Student: The target is an NB-ARC domain-containing protein from Triticum: MGLLFVPICNHLSSSLTLLGFSGNQEMERFTKEQEDALHLLVYLQKLKFIDFSKLQSFPAGLQKLTNLKELSVYSCPVVRSLPEDGLPKSLQELNVKYCGNSELKQQCEGLVGIIPNIRL

The starting antibody Fv, numbered sequentially along each chain, is: VH: QVQLLESGGGLVQPGGSLRLSCAASGFTFDDYFMSWVRQAPGKGLEWVSGISRKRGTTYYADSVKGRFTISRDNSKNTLYLQMNSLRAEDTAVYYCARQEISATGTSYLDYWGQGTLVTVSS VL: QSVLTQPPSASGTPGQRVTISCSGSSSNIGRRDVSWYQQLPGTAPKLLIYKNNERPSGVPDRFSGSKSGTSASLAISGLQSEDEADYYCSAYRFSKFRHVFGGGTKLTVL

Predicted complex (target, then binder):
């Protein structure tokens, strides 16, 4: 999560295509600064959040990542819903396996045929 | 060209049941989300229920959850609303509507049927 | 409150420009596209505007939409007697897969 910082993401923005975070046991939500930093990664193709035990929501503004092909929120048991801002139209795969929430799964099922690959 | 035709409305007593149908034509039915929207006499529009493409994941307004069941038969191009445990406040014209939706969060109801009246009264 | 608020009525004379407001919050209109529906007397609603300002095929360009902050507006220029109808704004709750409608505005053409 230290990489979601505006000076760092501004430096990386032209080269970074894959970003993953894992094993965060404390984070409940993304801060505005973290979201702003993420939005600078305009060439990002793959974004992964793995084993965030307290994370309640997706980061806001994911629709701004216009090159994003894959989004994984994997083993994040308290993420309850899709982001209200929507998902990027470029998205080819959405992975929400091992999140354990029936409401999130039901919402992801509504996007079958709109997003080519949905892993529940 | 796109046509939606509701049927099955009528008079029913409180606690009763009614099944609405919506016959669709002029488009590939199983490629579209479908919704039911109702309008009580002299009142505004209220979204009731929606169903996703193909096999149909279902979504409900809180006011009808547990009492109404939306379904679709893609081989017959028909949308259904099974209404159970009907109450006086369910009295409305019920519209079938086709829904556009995108991953970016945009959605709207681009074609509507003419509606069918449901009256719940003693 | 996730309510979309419209004035209950509006009026104008033929040829005039009329606007109908739709007020929401940062959690709905501030983040969501607005659509507008026209309901002529005794008929079903019809899509009039989508994506804030887009017109479906067959809707005249005298109908226009705009959005600013937490408010949306429907404008009707060159008002005609056949424009007498109820008008509804709507926003979509993407995370809940639910449509929310405003209370409607009855437009009278004098």
């Amino acid at each position: 999560m230290g990489l979601l910082f505006v000076p760092i993401c501004n430096h990386l923005s032209s080269s970074l295509t894959l970003l993953g975070f894992s094993g965060n046991q404390e984070m409940e939500r993304f801060t505005k600064e973290q979201e702003d930093a993420l939005h600078l990664l305009v060439y990002l193709q793959k974004l992964k959040f793995i084993d965030f035990s307290k994370l309640q929501s997706f980061p806001a503004g994911l629709q701004k990542l216009t090159n994003l092909k894959e989004l994984s929120v994997y083993s994040c048991p308290v993420v309850r819903s899709l982001p209200e801002d929507g998902l990027p139209k470029s998205l080819q795969e959405l992975n929400v396996k091992y999140c354990g929430n029936s409401e999130l799964k039901q919402q992801c099922e509504g996007l079958v045929g709109i997003i080519p690959n949905i892993r529940l | 060209q796109v046509q939606l035709l509701e049927s099955g409305g009528g008079l029913v007593q409180p606690g009763g049941s009614l099944r609405l149908s919506c016959a669709a034509s002029g488009f590939t039915f199983d490629d579209y989300f479908m919704s039911w929207v109702r309008q009580a006499p002299g009142k505004g529009l209220e979204w009731v229920s929606g169903i996703s493409r193909k096999r149909g994941t279902t979504y409900y307004a809180d006011s009808v959850k547990g009492r109404f069941t939306i379904s679709r038969d893609n081989s017959k191009n028909t949308l259904y609303l099974q209404m159970n445990s009907l109450r006086a406040e369910d009295t409305a014209v019920y519209y079938c509507a086709r829904q556009e939706i995108s991953a970016t969060g945009t959605s709207y109801l681009d074609y509507w049927g003419q509606g069918t009246l449901v009256t719940v009264s003693s | 409150q996730s309510v979309l608020t419209q004035p209950p009525s509006a009026s104008g004379t033929p040829g005039q420009r009329v606007t109908i407001s739709c007020s929401g919050s940062s959690s709905n209109i501030g983040r969501r596209d607005v659509s507008w529906y026209q309901q002529l007397p005794g008929t079903a609603p019809k899509l009039l505007i989508y994506k804030n300002n887009e017109r479906p095929s067959g809707v005249p360009d005298r109908f226009s939409g705009s959005k600013s902050g937490t408010s949306a507006s429907l404008a009707i220029s060159g008002l005609q007697s056949e424009d007498e109808a109820d008008y509804y704004c709507s926003a979509y709750r993407f995370s809940k897969f639910r449509h929310v409608f405003g209370g409607g505005t009855k437009l009278t053409v004098l």

All structures and outcomes here are predictions, with no measured affinities behind them.

What does heavy-chain A103I do? The alanine, in CDR-H3, touches target I115 and shares a backbone hydrogen bond with L87.

Tutor: It scores level with the starting design, which remains the baseline. Isoleucine keeps the bond and adds contacts with target L87, P88, K89 and I114, yet these bring no evident gain.

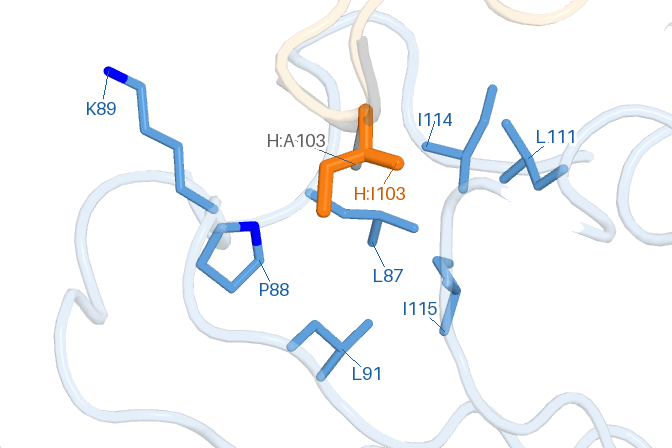
Heavy-chain A103I near target L87, I114 and I115, with the old side chain gray, the new one orange and target residues blue. Here and below, any dashes link polar atoms that lie close in one sampled model; the text counts only contacts that most of the models share.

Student: And heavy-chain T57N+Y59I, in CDR-H2? T57 rests on target E109, while Y59 hydrogen-bonds to the backbone of Q106 and G110.

Tutor: That scores below the baseline. Asparagine bonds to target Q106 and E109, but isoleucine makes no lasting contact. Losing the aromatic ring's reach to this helix may outweigh the new bonds.

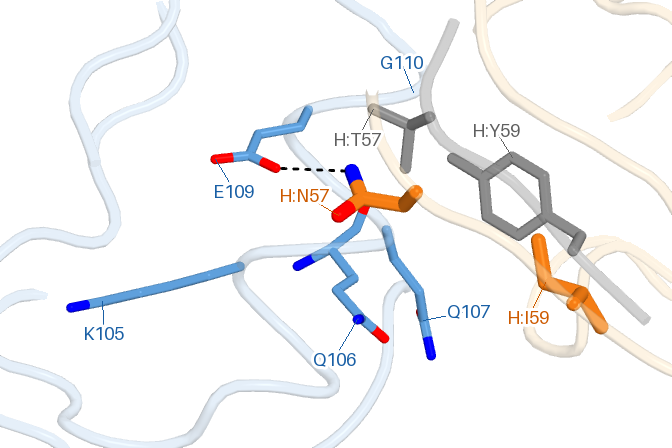
Heavy-chain T57N+Y59I beside target Q106, E109 and G110.

Student: Heavy-chain I101 only grazes target I114. How does I101L fare?

Tutor: It scores above the baseline and replaces it. Leucine settles against target I114, perhaps because branching farther from the backbone suits this hydrophobic spot. Heavy-chain T57 also gains a hydrogen bond to target E109.

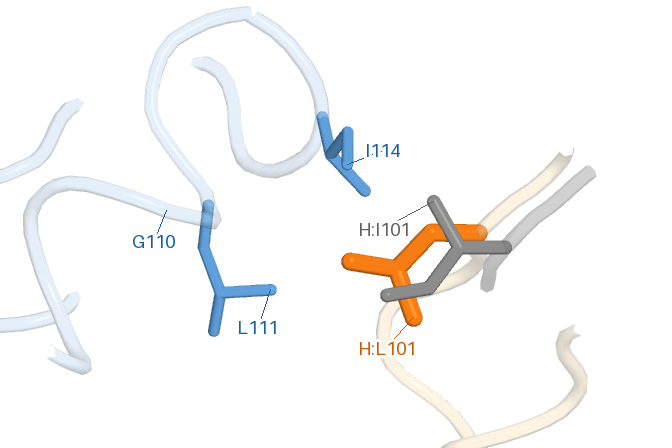
Heavy-chain I101L near target L111 and I114.

Student: What about heavy-chain G105D? The glycine just brushes target G86.

Tutor: The variant scores far below the baseline, with no reliable binding pose. Aspartate may crowd the loop or be repelled by target E84 and D85.

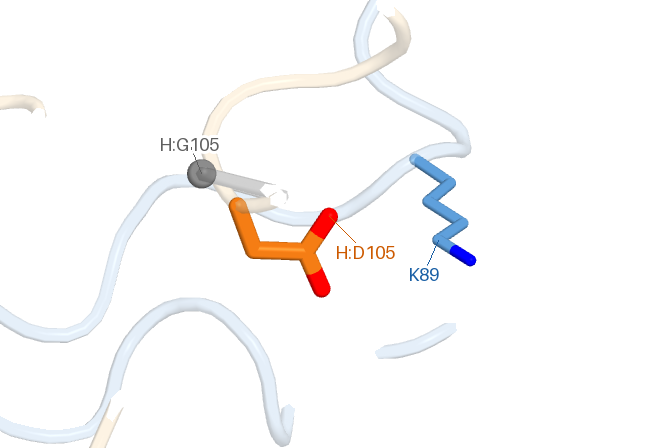
Heavy-chain G105D with target K89.

Student: Next is heavy-chain L101F with light-chain R93P+F94L+S95P. L101 touches target I114. In CDR-L3, R93 forms a salt bridge with target E84, F94 lies against L82, G86 and L111, and S95 hydrogen-bonds to E84 and Q107.

Tutor: Far below the baseline, and the model cannot place it convincingly. Prolines lack a backbone NH and restrict loop shape, so they plausibly disrupt the bonding around target E84, though no single edit can be blamed.

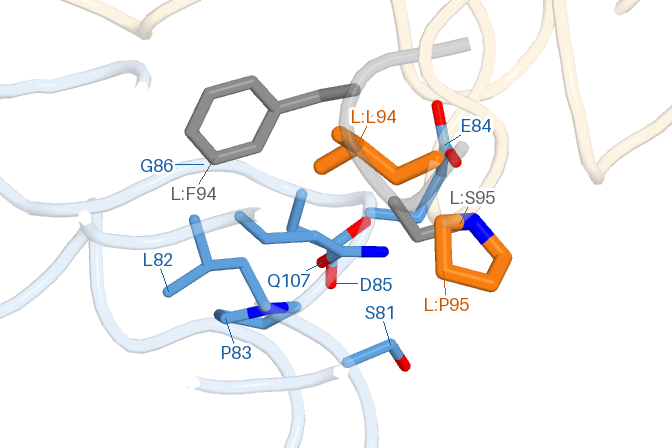
Light-chain F94L+S95P, overlaid on the baseline's pose, near target L82, E84 and Q107.

Student: Suppose we take light-chain R93N+F94V, changing that same salt-bridging arginine and packing phenylalanine?

Tutor: This also scores far below, and its pose is uncertain. Asparagine has no charge to pair with target E84, and valine offers less hydrophobic surface. Either could matter.

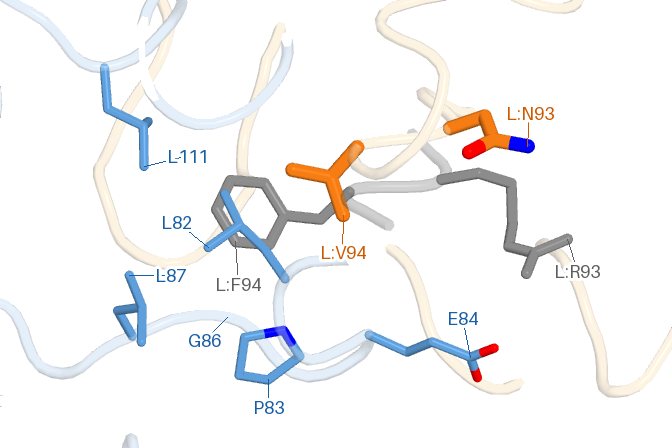
Light-chain R93N+F94V near target L82, E84 and L111.

Student: What of heavy-chain R53N with light-chain S95T? R53 touches target G113 and I114, bonding to the G113 backbone; S95 bonds to target E84 and Q107.

Tutor: The pair scores above the baseline, and both edits carry forward. Threonine keeps serine's bonds and adds packing on target L82. Asparagine makes little contact, but heavy-chain K54 and R55 now reach target V112 and heavy-chain F33 reaches I114, while several CDR-H2 hydrogen bonds disappear. The benefit could come from the added methyl group or that rearrangement.

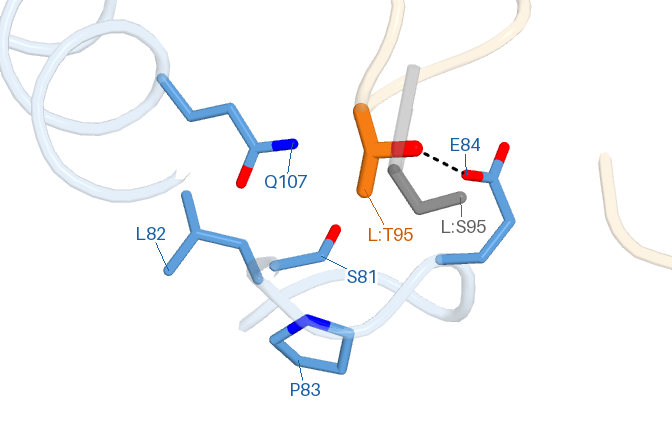
Light-chain S95T beside target L82, E84 and Q107.

Student: Then heavy-chain Y59W+A103I+G105A+T106I? Y59 now only skims target Q106 and G110, A103 holds L87 and I115, G105 brushes G86, and T106 has no stable contact.

Tutor: It scores above, so all four enter the baseline. Tryptophan lies against target Q106 and G110, I103 spreads across L87 to K89, L111, I114 and I115, and alanine meets D85. Heavy-chain I106 still makes no stable contact. Broader packing probably helps, but A103I alone changed little earlier, and the credit cannot be divided.

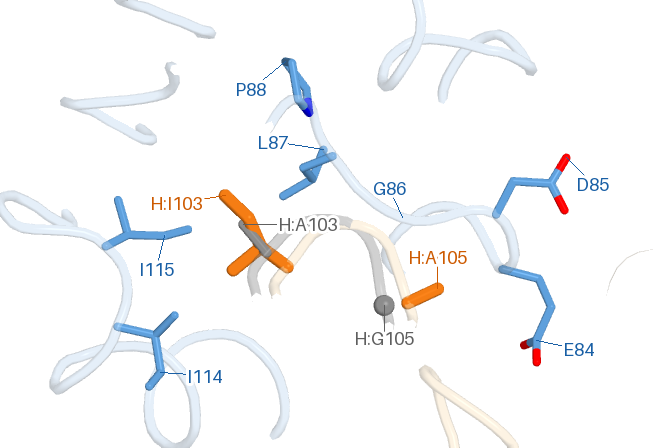
Heavy-chain A103I+G105A near target D85, L87 and I115.

Student: Consider heavy-chain F33S+I103Y+T104H with light-chain R93Y. F33 touches target I114, I103 covers the patch around L87, T104 touches K89, and R93 pairs with E84.

Tutor: The result scores far below the baseline. Heavy-chain Y103 and H104 preserve the packing, and Y103 adds a bond to the target K89 backbone. However, heavy-chain S33 and light-chain Y93 lose touch with the target, so the missing ring and salt bridge are likely causes.

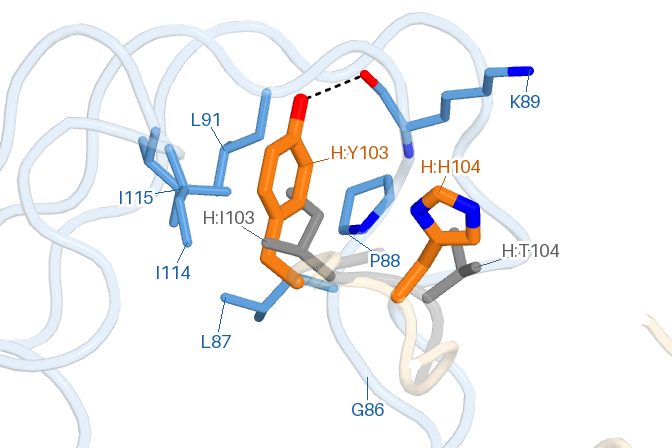
Heavy-chain I103Y+T104H near target L87, K89 and I114.

Student: Heavy-chain L101 now sits loosely by target L111 and I114. What happens with the reversal, L101I?

Tutor: It scores about the same, and leucine stays. Isoleucine packs against target I114. Leucine's earlier advantage seems to depend on its surroundings.

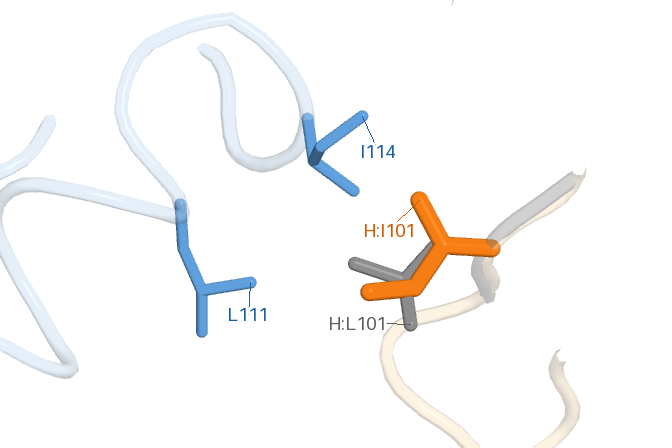
Heavy-chain L101I beside target L111 and I114.

Student: And heavy-chain L101F+T104S, changing that loose leucine and the threonine against target K89?

Tutor: They score on a par with the baseline, which stands. Phenylalanine contacts target L111 and I114, while serine trades K89 packing for a backbone bond to L87. Both positions may be tolerant, or the effects may cancel.

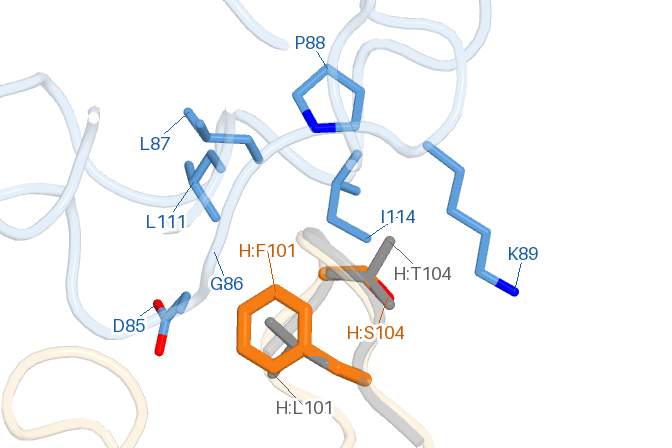
Heavy-chain L101F+T104S near target L87, K89, L111 and I114.

Student: How about heavy-chain R55V with light-chain F94R? R55 leans on target V112, and F94 on G86.

Tutor: That scores far below, without a dependable pose. A charged arginine probably fits poorly beside target L82 and L111, although valine's shorter reach could contribute.

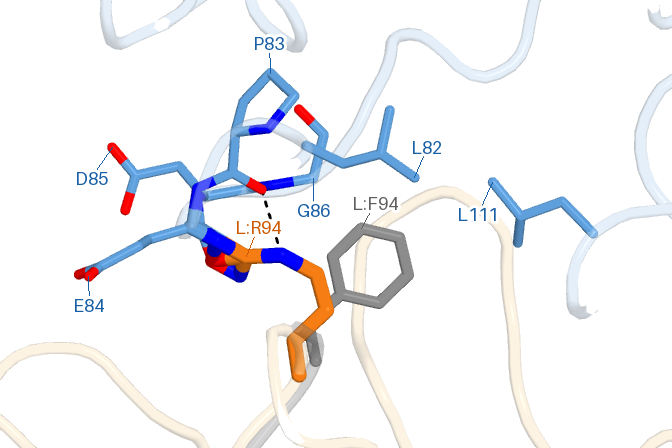
Light-chain F94R near target L82, G86 and L111.

Student: Light-chain T95 hydrogen-bonds to target E84 and, through its backbone, to Q107. What does T95I change?

Tutor: It scores level, so threonine stays. Isoleucine loses the target E84 bond but keeps the Q107 bond and packs on L82 and E84. Light-chain R31 also gains a salt bridge to E84. The hydroxyl appears replaceable.

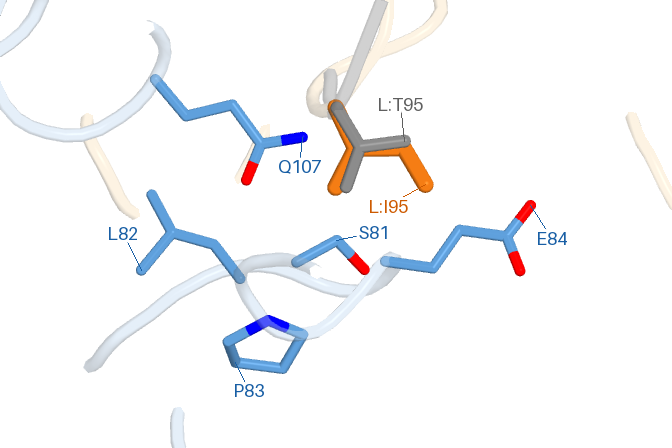
Light-chain T95I beside target L82, E84 and Q107.

Student: What about heavy-chain R55Y with light-chain F94M, again altering the contacts with target V112 and G86?

Tutor: It scores far below the baseline, although tyrosine touches target E109 and V112 and methionine touches L111. The contacts don't explain the drop. Every variant replacing light-chain F94 fares badly, suggesting its ring matters, but each carries other edits.

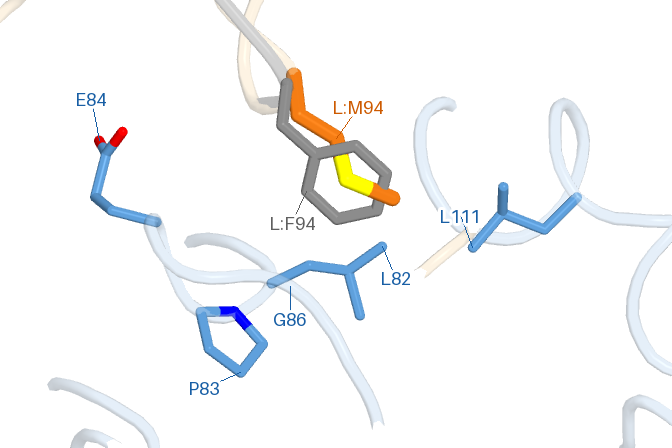
Light-chain F94M near target G86 and L111.

Student: And heavy-chain W59Y+L101F+I103A+A105G? W59 covers target Q106 and G110, L101 grazes L111 and I114, I103 spans the L87 patch, and A105 meets D85.

Tutor: This scores below the baseline. Phenylalanine packs on target L111 and I114, but tyrosine and glycine make only glancing contact, and alanine retains just I115 and the L87 backbone bond. Since L101F appeared tolerated earlier, the three reversions together probably cost useful packing.

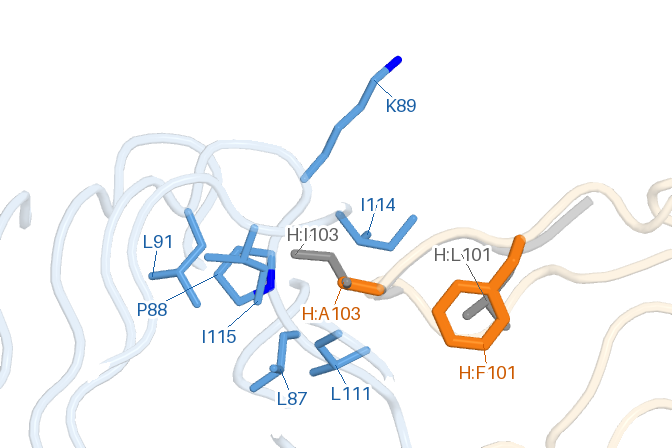
Heavy-chain L101F+I103A near target L87, L111, I114 and I115.

Student: Which design is best overall, and what does this target want?

Tutor: The best carries heavy-chain R53N+Y59W+I101L+A103I+G105A+T106I and light-chain S95T. It scores far above the start, with a confidently predicted interface: VH: QVQLLESGGGLVQPGGSLRLSCAASGFTFDDYFMSWVRQAPGKGLEWVSGISNKRGTTWYADSVKGRFTISRDNSKNTLYLQMNSLRAEDTAVYYCARQELSITAISYLDYWGQGTLVTVSS VL: QSVLTQPPSASGTPGQRVTISCSGSSSNIGRRDVSWYQQLPGTAPKLLIYKNNERPSGVPDRFSGSKSGTSASLAISGLQSEDEADYYCSAYRFTKFRHVFGGGTKLTVL

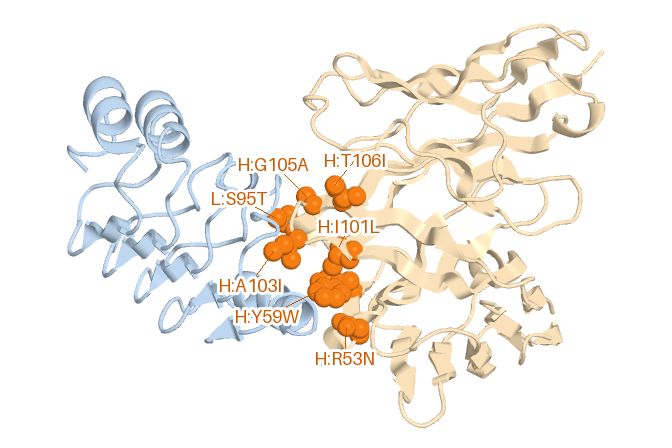
The final complex, with the target pale blue, the binder pale orange and side chains that differ from the start as orange spheres.

The predictions favor a large aromatic at heavy-chain 59 against target Q106 and G110, together with isoleucine at 103 over the L87-to-I115 patch and a small, uncharged residue at 105. Heavy-chain 101 accepts several hydrophobic side chains near target I114.

They also favor positive charges facing the target's acids: light-chain R31 to D85, R93 to E84 and K96 to E103, though only R93 is ever varied. Light-chain 95 takes threonine or isoleucine, with its backbone bonded to target Q107.

Light-chain F94 and heavy-chain F33 and R55 look safest kept, although none is changed alone. The models argue against aspartate at heavy-chain 105, prolines at light-chain 93 and 95, and giving up the arginine that pairs with target E84.